Designing a minibinder against a polyketide cyclase

The target is a polyketide cyclase from Gammaproteobacteria: MPAFIACSDRVEIDAPQQLVWNILYDVRHYPEWNPFTERVITDFKPGSAVELHVHLPRRGTRLQREFITLLKPPTQMEWGMHMISEHWLKARRLQTIDIISPERCCYHTEDHITGLLAPLVRWLFRQPMIDGFNAMAYALKQKAEADYRRISQRDNAKAYS

The starting binder is: GNIEEPLDFIRWFLEEAREYLADEAEDDDDDDDDEDDDDDDDDDDDDDGDAKMILKALKMLKRLEKEYEAEEEREERGERHR

A model of the two together, with the target as the first chain:
């Protein structure tokens, strides 16, 4: 069965894993920082719907409905869908945060596409997906590190005497 | 109905492929060999198989479109009477 994976860089983030998770889980604020999934509406309950506003470089913004397939705080979340049938097209988008130390982690995301239409999806969308995933991953790094610096500066100011 | 949702997806996918080709193409003359859909079951490769796989997937998708259109017509004629 045809299949491919579109995967982001593995992006090291100088912030705690839980802080990065909280940013990912706070979908209400995605329009403020997330250049790829510009808006996400979900309650994160198992099997619940996910409304996605996805910006793919060079292809514009699309509305997509998917569903929650995995939620393992603070490490992984996944959503996915199928069209026609799973034999024709199945997609699973996994986001992973691996802990490196208490103040450092690594983020990456991957979309696993399978089915008879996978070669066509690869041809049309693979590179825009990778580019969008990377745009998101580096934006997440910037936001998490900025938030963590603010927390650290506040704590240092309190402890200076 | 269920069949119409898959048909909408198929039509959208075919339109995306057409738009992508229009944006990338400077030679625009290869659009009519999709009309002949009974002779392309041979998967003989050219060793540069990406284009052949894509064309095969497009042909499969067009056949599926026709199947869903035929099913939609049977349902509209009321073969089940509701």
């Amino acid at each position: 069965m045809p299949a491919f994976i579109a995967c982001s860089d593995r992006v090291e983030i100088d912030a705690p894993q839980q802080l990065v998770w909280n940013i990912l889980y706070d979908v209400r604020h995605y329009p403020e920082w997330n250049p790829f999934t510009e808006r996400v509406i979900t309650d994160f309950k198992p099997g619940s719907a996910v409304e996605l506003h996805v910006h793919l470089p060079r292809r514009g913004t699309r509305l997509q409905r998917e569903f929650i397939t995995l939620l393992k705080p603070p490490t992984q979340m996944e959503w996915g869908m199928h069209m026609i049938s799973e034999h024709w097209l199945k997609a699973r988008r996994l986001q992973t945060i691996d802990i490196i130390s208490p103040e450092r982690c690594c983020y990456h995301t991957e979309d696993h596409i399978t089915g008879l239409l996978a070669p066509l999806v690869r041809w049309l969308f693979r590179q825009p997906m990778i580019d969008g995933f990377n745009a998101m991953a580096y934006a997440l790094k910037q936001k998490a590190e900025a938030d963590y610096r603010r927390i650290s500066q506040r704590d240092n100011a309190k402890a200076y005497s | 109905g269920n069949i119409e949702e898959p048909l909408d997806f198929i039509r959208w996918f075919l339109e995306e492929a057409r738009e992508y080709l229009a944006d990338e193409a400077e030679d625009d003359d290869d659009d009519d060999d999709d009309e002949d859909d009974d002779d392309d079951d041979d998967d003989d490769d050219d060793d540069d198989g990406d284009a052949k796989m894509i064309l095969k997937a497009l042909k499969m998708l067009k056949r599926l479109e026709k199947e869903y259109e035929a099913e939609e017509e049977r349902e509209e004629r009321g073969e089940r009477h509701r």

All the structures and binding outcomes that follow are predictions from computation, and none has been measured.

1. The binder's Leu61, in its second helix, rests against the target's Leu117. How would you rate Leu61→Tyr for predicted binding: does it help, hurt or make no difference? It hurts, and badly. The mutant cannot be placed on the target with any confidence. Tyrosine is longer and more rigid than leucine and ends in a polar hydroxyl, so it probably fits poorly in a spot suited to a smaller hydrocarbon. The starting binder remains the working design.

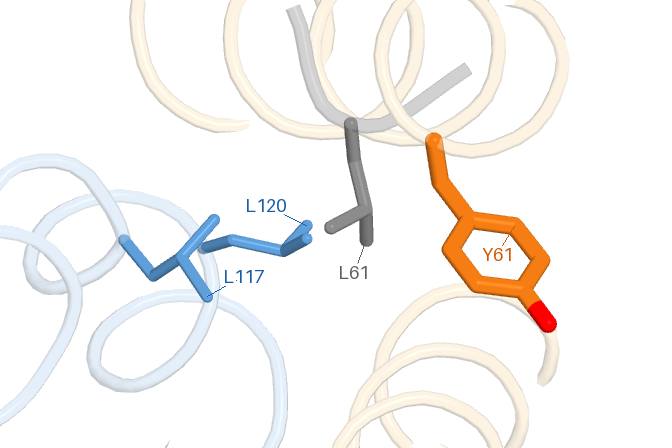
Leu61→Tyr, overlaid on the earlier design's pose near the target's Leu117 and Leu120, with the old side chain in gray, the new one in orange and target residues in blue. These views use one predicted model apiece and draw its polar contacts as dashes; only those that persist from model to model count as bonds in the text.

2. Ala51, also in the binder's second helix, has no consistent contact with the target. Would Ala51→Arg be a gain or a loss for predicted binding? A gain, and this mutant becomes the working design. The arginine makes no lasting contact either, although the binder's Glu16 now lies against the target's Phe125. Any benefit seems to be indirect, and the contacts do not really explain it.

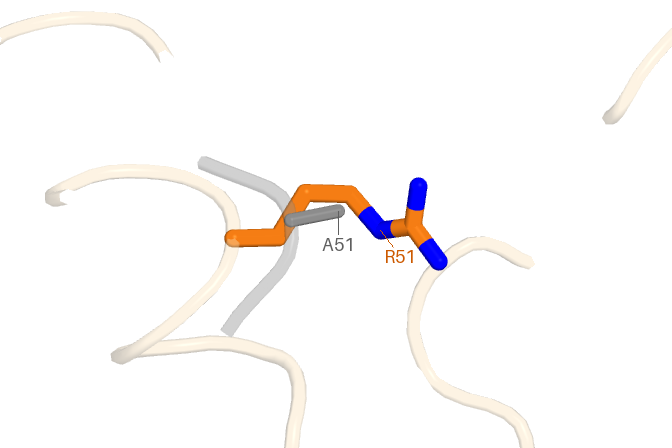
Ala51→Arg, with no target residue near enough to be drawn.

3. Further along that helix, the binder's Ala57 touches the target's Leu120. Does the Ala57→Ile mutant weaken or strengthen the modelled association with the target? It strengthens it greatly. Isoleucine keeps the contact with Leu120 and also reaches the target's Pro119, while the binder's Phe13 loses touch with the target's Leu124. The likely reason for the gain is that alanine's methyl group leaves room beside this nonpolar target helix, and a larger branched side chain fills it. Ile57 joins Arg51 in the working design.

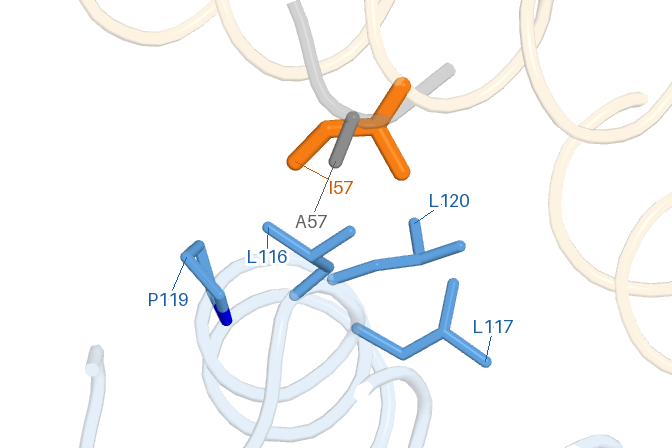
Ala57→Ile beside the target's Leu116, Leu117, Pro119 and Leu120.

4. Next door, the binder's Leu58 also leans on the target's Leu120. Is Leu58→Gln predicted to weaken or strengthen binding? It weakens it severely, leaving no reliable model of the complex. Glutamine is not far from leucine in size, but its amide needs hydrogen-bond partners that a leucine side chain cannot supply. A polar group is probably costly against this greasy surface, and Leu58 stays.

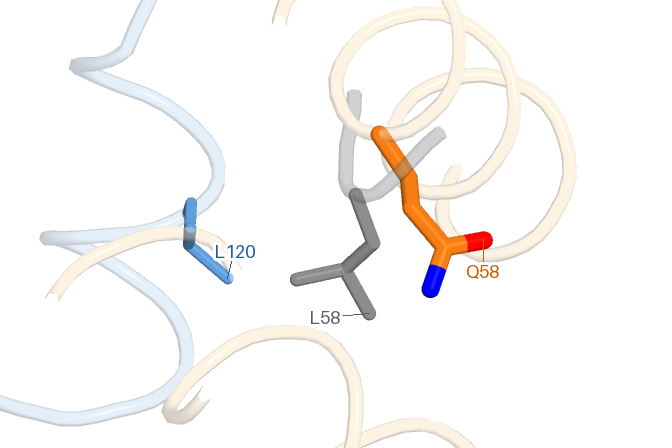
Leu58→Gln next to the target's Leu120.

5. In the binder's first helix, Ile10 sits against Ile84 in a loop of the target. Should we expect Ile10→Phe to help binding, hurt it or be neutral? The prediction is that it hurts a great deal, and no convincing bound arrangement emerges. Both side chains are hydrophobic, so shape is the likelier problem: a broad, flat ring may not fit where the compact isoleucine does. The working design keeps Ile10.

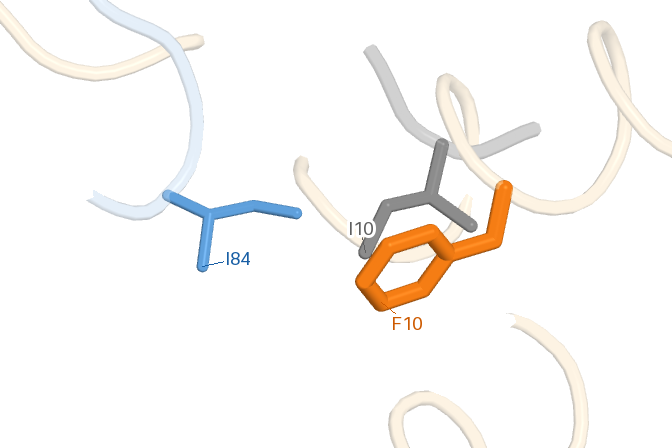
Ile10→Phe next to the target's Ile84.

6. In the working design, the binder's Leu61 touches the target's Trp88 as well as Leu117. Would Leu61→Phe be a gain or a loss in computed binding? A heavy loss, again without a trustworthy placement on the target. Phenylalanine lacks tyrosine's hydroxyl and still fares badly, which suggests that the bulk and rigidity of the ring are trouble enough in both mutants. Leu61 is retained.

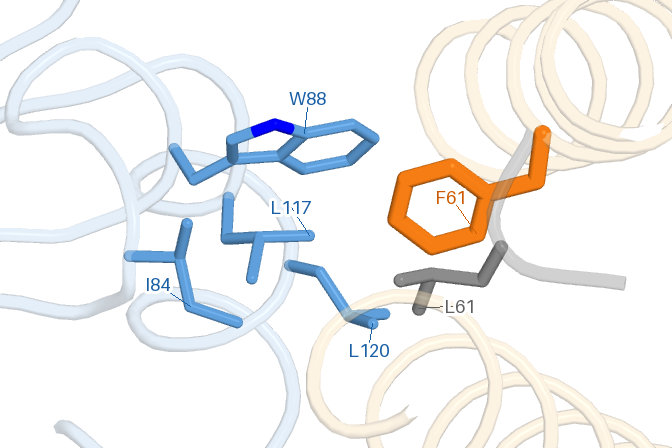
Leu61→Phe among the target's Ile84, Trp88, Leu117 and Leu120.

7. In the binder's first helix, Asp8 only brushes the target's Arg62, and Ala17 only brushes its Leu124. Does a mutant with both Asp8→Asn and Ala17→Pro weaken or strengthen the predicted association? It weakens it sharply, and where the binder would sit becomes uncertain. Proline lacks the backbone amide hydrogen that a helix relies on, so it may distort the helix carrying the binder's Trp12, Phe13 and Glu16. Asparagine also removes a negative charge near Arg62, however, and the two effects cannot be separated. Neither replacement is kept.

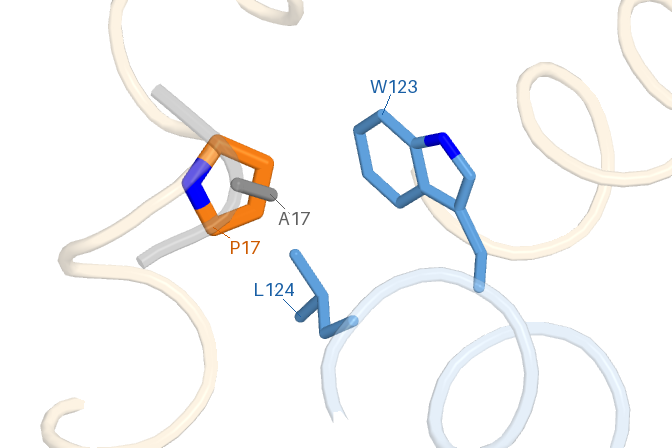
Ala17→Pro near the target's Trp123 and Leu124.

8. Tyr68, in the binder's second helix, just grazes the target's Ile84. Does Tyr68→Asp weaken or strengthen binding in the model? It weakens it drastically, and the mutant finds no dependable position on the target. So light a contact hardly explains so large an effect. Aspartate may place a charge too close to a nonpolar loop, or the tyrosine may help hold the binder's own fold together. Tyr68 remains in place.

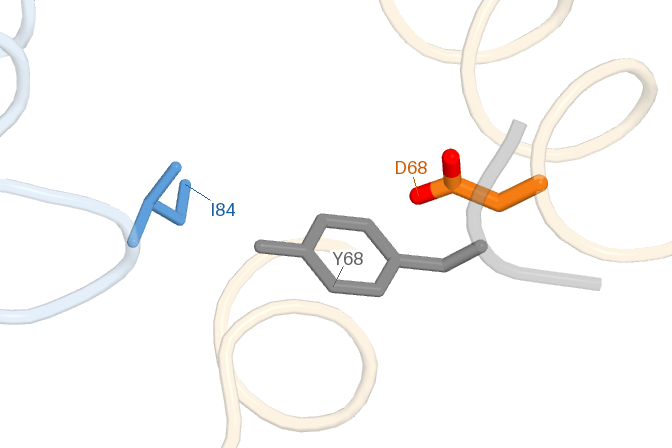
Tyr68→Asp, overlaid on the earlier design's pose near the target's Ile84.

9. The binder's Trp12, in the first helix, lies against the target's Arg62 and Phe125, while its Glu79, in a loop, has no regular target partner. How would you rate Trp12→Tyr together with Glu79→Gly: helpful, harmful or neutral for predicted binding? Harmful, so both are dropped. Yet Tyr12 keeps the same partners and adds a hydrogen bond to Arg62, and the binder's Phe13 picks up the target's Leu89. Gly79 stays out of contact. Perhaps the smaller ring covers the site less well than tryptophan, though a cost from the glycine cannot be excluded. A new hydrogen bond does not guarantee a better design.

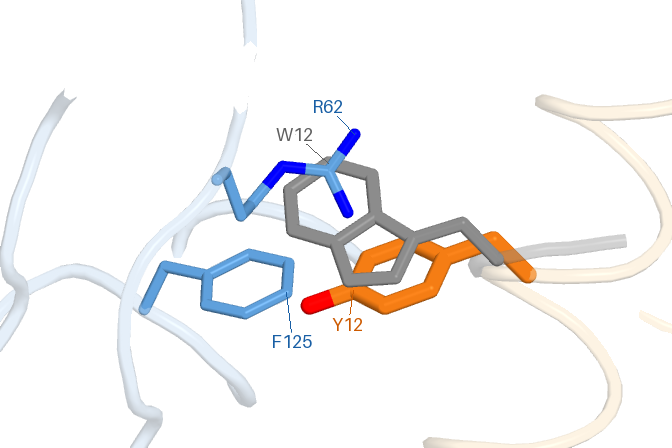
Trp12→Tyr with the target's Arg62 and Phe125.

10. Consider the binder's Trp12 again, against the target's Arg62 and Phe125. Would Trp12→Leu alone be a predicted gain or loss for binding? A large loss. Leucine holds on to neither partner. The binder's Phe13 gains the target's Met83, Leu89 and Leu117, and its Phe9 lets go of Leu89, but this rearrangement does not compensate. A broad aromatic face can lie against both an arginine and a phenylalanine, which probably explains why tyrosine preserves these contacts and leucine does not. Trp12 stays.

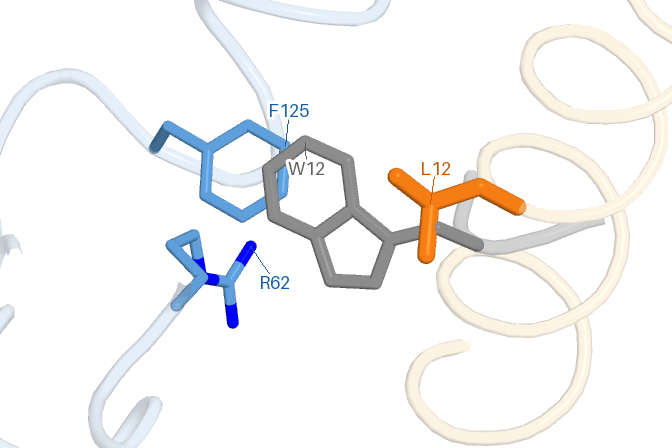
Trp12→Leu with the target's Arg62 and Phe125.

11. From the second helix, the binder's Ile54 meets the target's Pro119, Leu120 and Trp123. Does the Ile54→Leu mutant weaken or strengthen the computed association? It weakens it, and Ile54 is kept. Leucine touches the same residues, and the binder's Phe13 even regains the target's Leu124, so the contacts alone do not account for the loss. Isoleucine branches closer to the backbone, and that shape may simply fit more snugly.

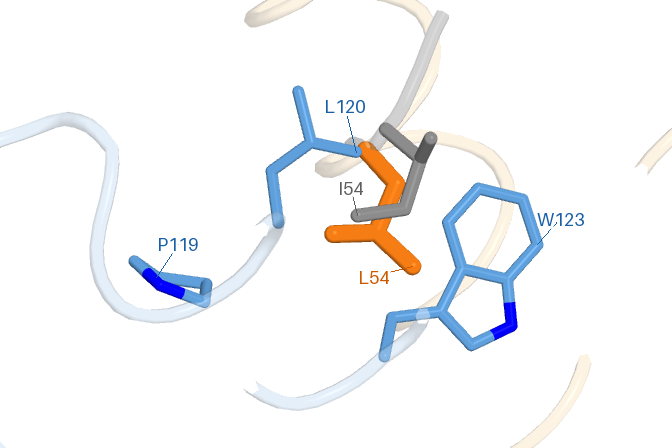
Ile54→Leu against the target's Pro119, Leu120 and Trp123.

12. In the binder's first helix, Phe9 contacts the target's Met83 and Leu89, and Tyr20 contacts its Trp123. Do Phe9→Gly and Tyr20→Lys together weaken or strengthen predicted binding? They strengthen it, and both enter the working design. Gly9 only skims the target's Arg62 and Met83, while Lys20 lies against Trp123 and Leu124, plausibly through its long hydrocarbon stem. The binder's Phe13 now reaches the target's Met83, Leu89 and Leu117, though its Leu64 loses Ile84. Removing the ring at position 9 may let Phe13 settle in more deeply. Still, Phe13 made the same gains in the Trp12→Leu mutant, and neither replacement is tested alone here, so the credit goes to the pair.

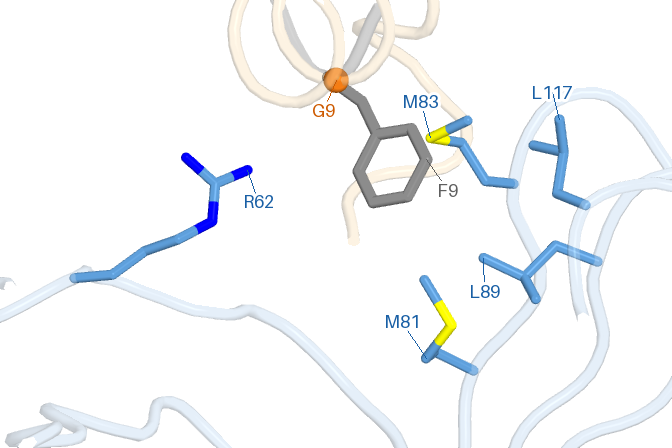
Phe9→Gly near the target's Arg62, Met81, Met83, Leu89 and Leu117.

13. Asp50, in the binder's second helix, makes no persistent contact with the target. Is Asp50→Glu expected to help binding, hurt it or be neutral? It is about neutral in the prediction. The longer glutamate reaches the target's Trp123, and the binder's Leu64 recovers Ile84. The charge is unchanged, and a touch at the rim of the interface probably buries too little surface to matter. The working design stays as it is.

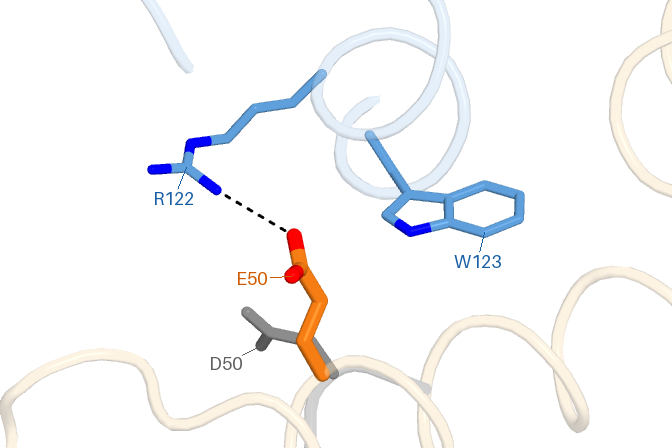
Asp50→Glu near the target's Arg122 and Trp123.

14. The binder's Glu16, in the first helix, forms a salt bridge with the target's Arg59 and rests against Leu124 and Phe125. Would Glu16→Gln be a gain or a loss for modelled binding? Neither one, as the result is much the same. Glutamine gives up the salt bridge but still touches the same target residues, and the binder's Lys20 now sits near the like-charged Arg59. This suggests that the side chain's length and packing matter more than its charge, perhaps because water competes for the salt bridge. Glu16 is retained.

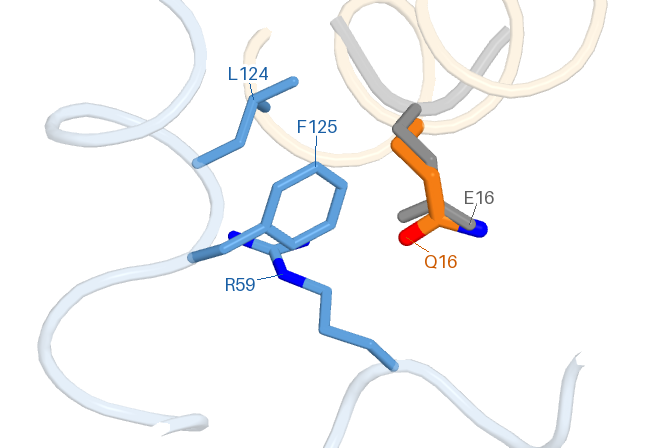
Glu16→Gln with the target's Arg59, Leu124 and Phe125.

15. Return to the binder's Leu58, which touches the target's Leu120. Does the Leu58→Phe mutant weaken or strengthen the predicted association? It weakens it, and Leu58 stays. The ring makes no sustained contact with the target, although the binder's Leu64 regains Ile84. Taken with the glutamine mutant, this suggests that the position needs both a nonpolar side chain and a shape like leucine's.

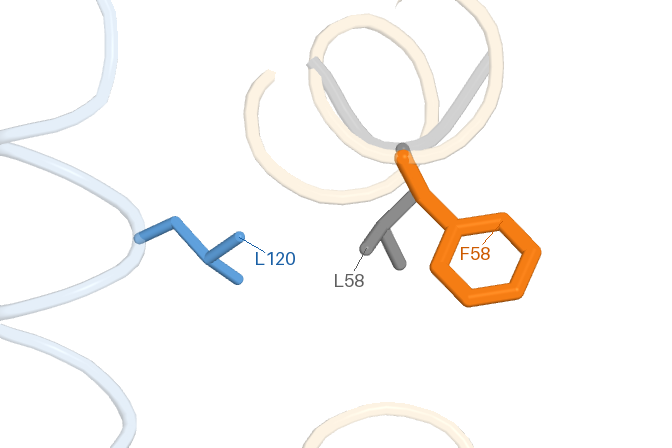
Leu58→Phe near the target's Leu120.

The best design overall is the working design from mutant 12, carrying Phe9→Gly, Tyr20→Lys, Ala51→Arg and Ala57→Ile. It is predicted to bind far better than the starting binder, and its interface is modelled with confidence.

Its sequence is: GNIEEPLDGIRWFLEEAREKLADEAEDDDDDDDDEDDDDDDDDDDDDDGDRKMILKILKMLKRLEKEYEAEEEREERGERHR

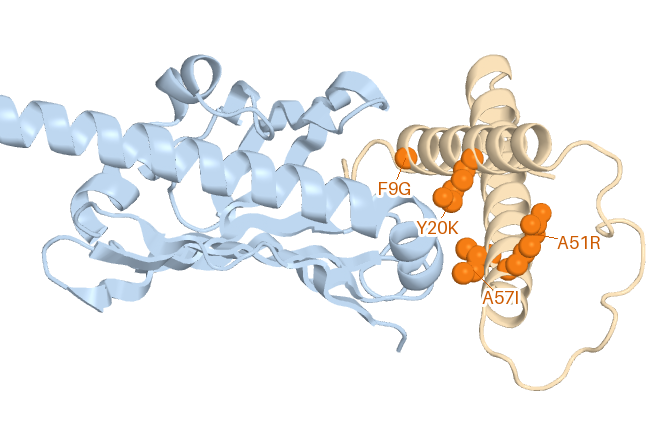
The whole final complex, with the target in pale blue, the binder in pale orange and the side chains that differ from the start as orange spheres.

What, then, does this target want from a binder? The predictions favor closely fitted nonpolar side chains over the target's helical stretch from Leu117 to Phe125 and the nearby Met83, Ile84, Trp88 and Leu89. On the binder's second helix, that means isoleucine at 54 and 57 and leucine at 58 and 61, with Met53, Met60 and Leu64 adding contacts. On its first helix, it means a compact Ile10, a broad aromatic Trp12 against the target's Arg62 and Phe125, and Phe13 in the middle of the hydrophobic patch, with Leu21 against the target's Trp123. Glycine at binder position 9 and lysine at 20 are favored as a pair, and Arg51 is favored for reasons that remain unclear.

The predictions tolerate either acidic residue at binder position 50, and glutamate or glutamine at 16. They disfavor aromatic rings at 10, 58 and 61, glutamine at 58, leucine at 12 or 54, aspartate in place of Tyr68, and probably proline within the first helix. Extra bulk is favored where there seems to be room for it, as at 57, and where a branched side chain already fits, the predictions favor keeping its shape.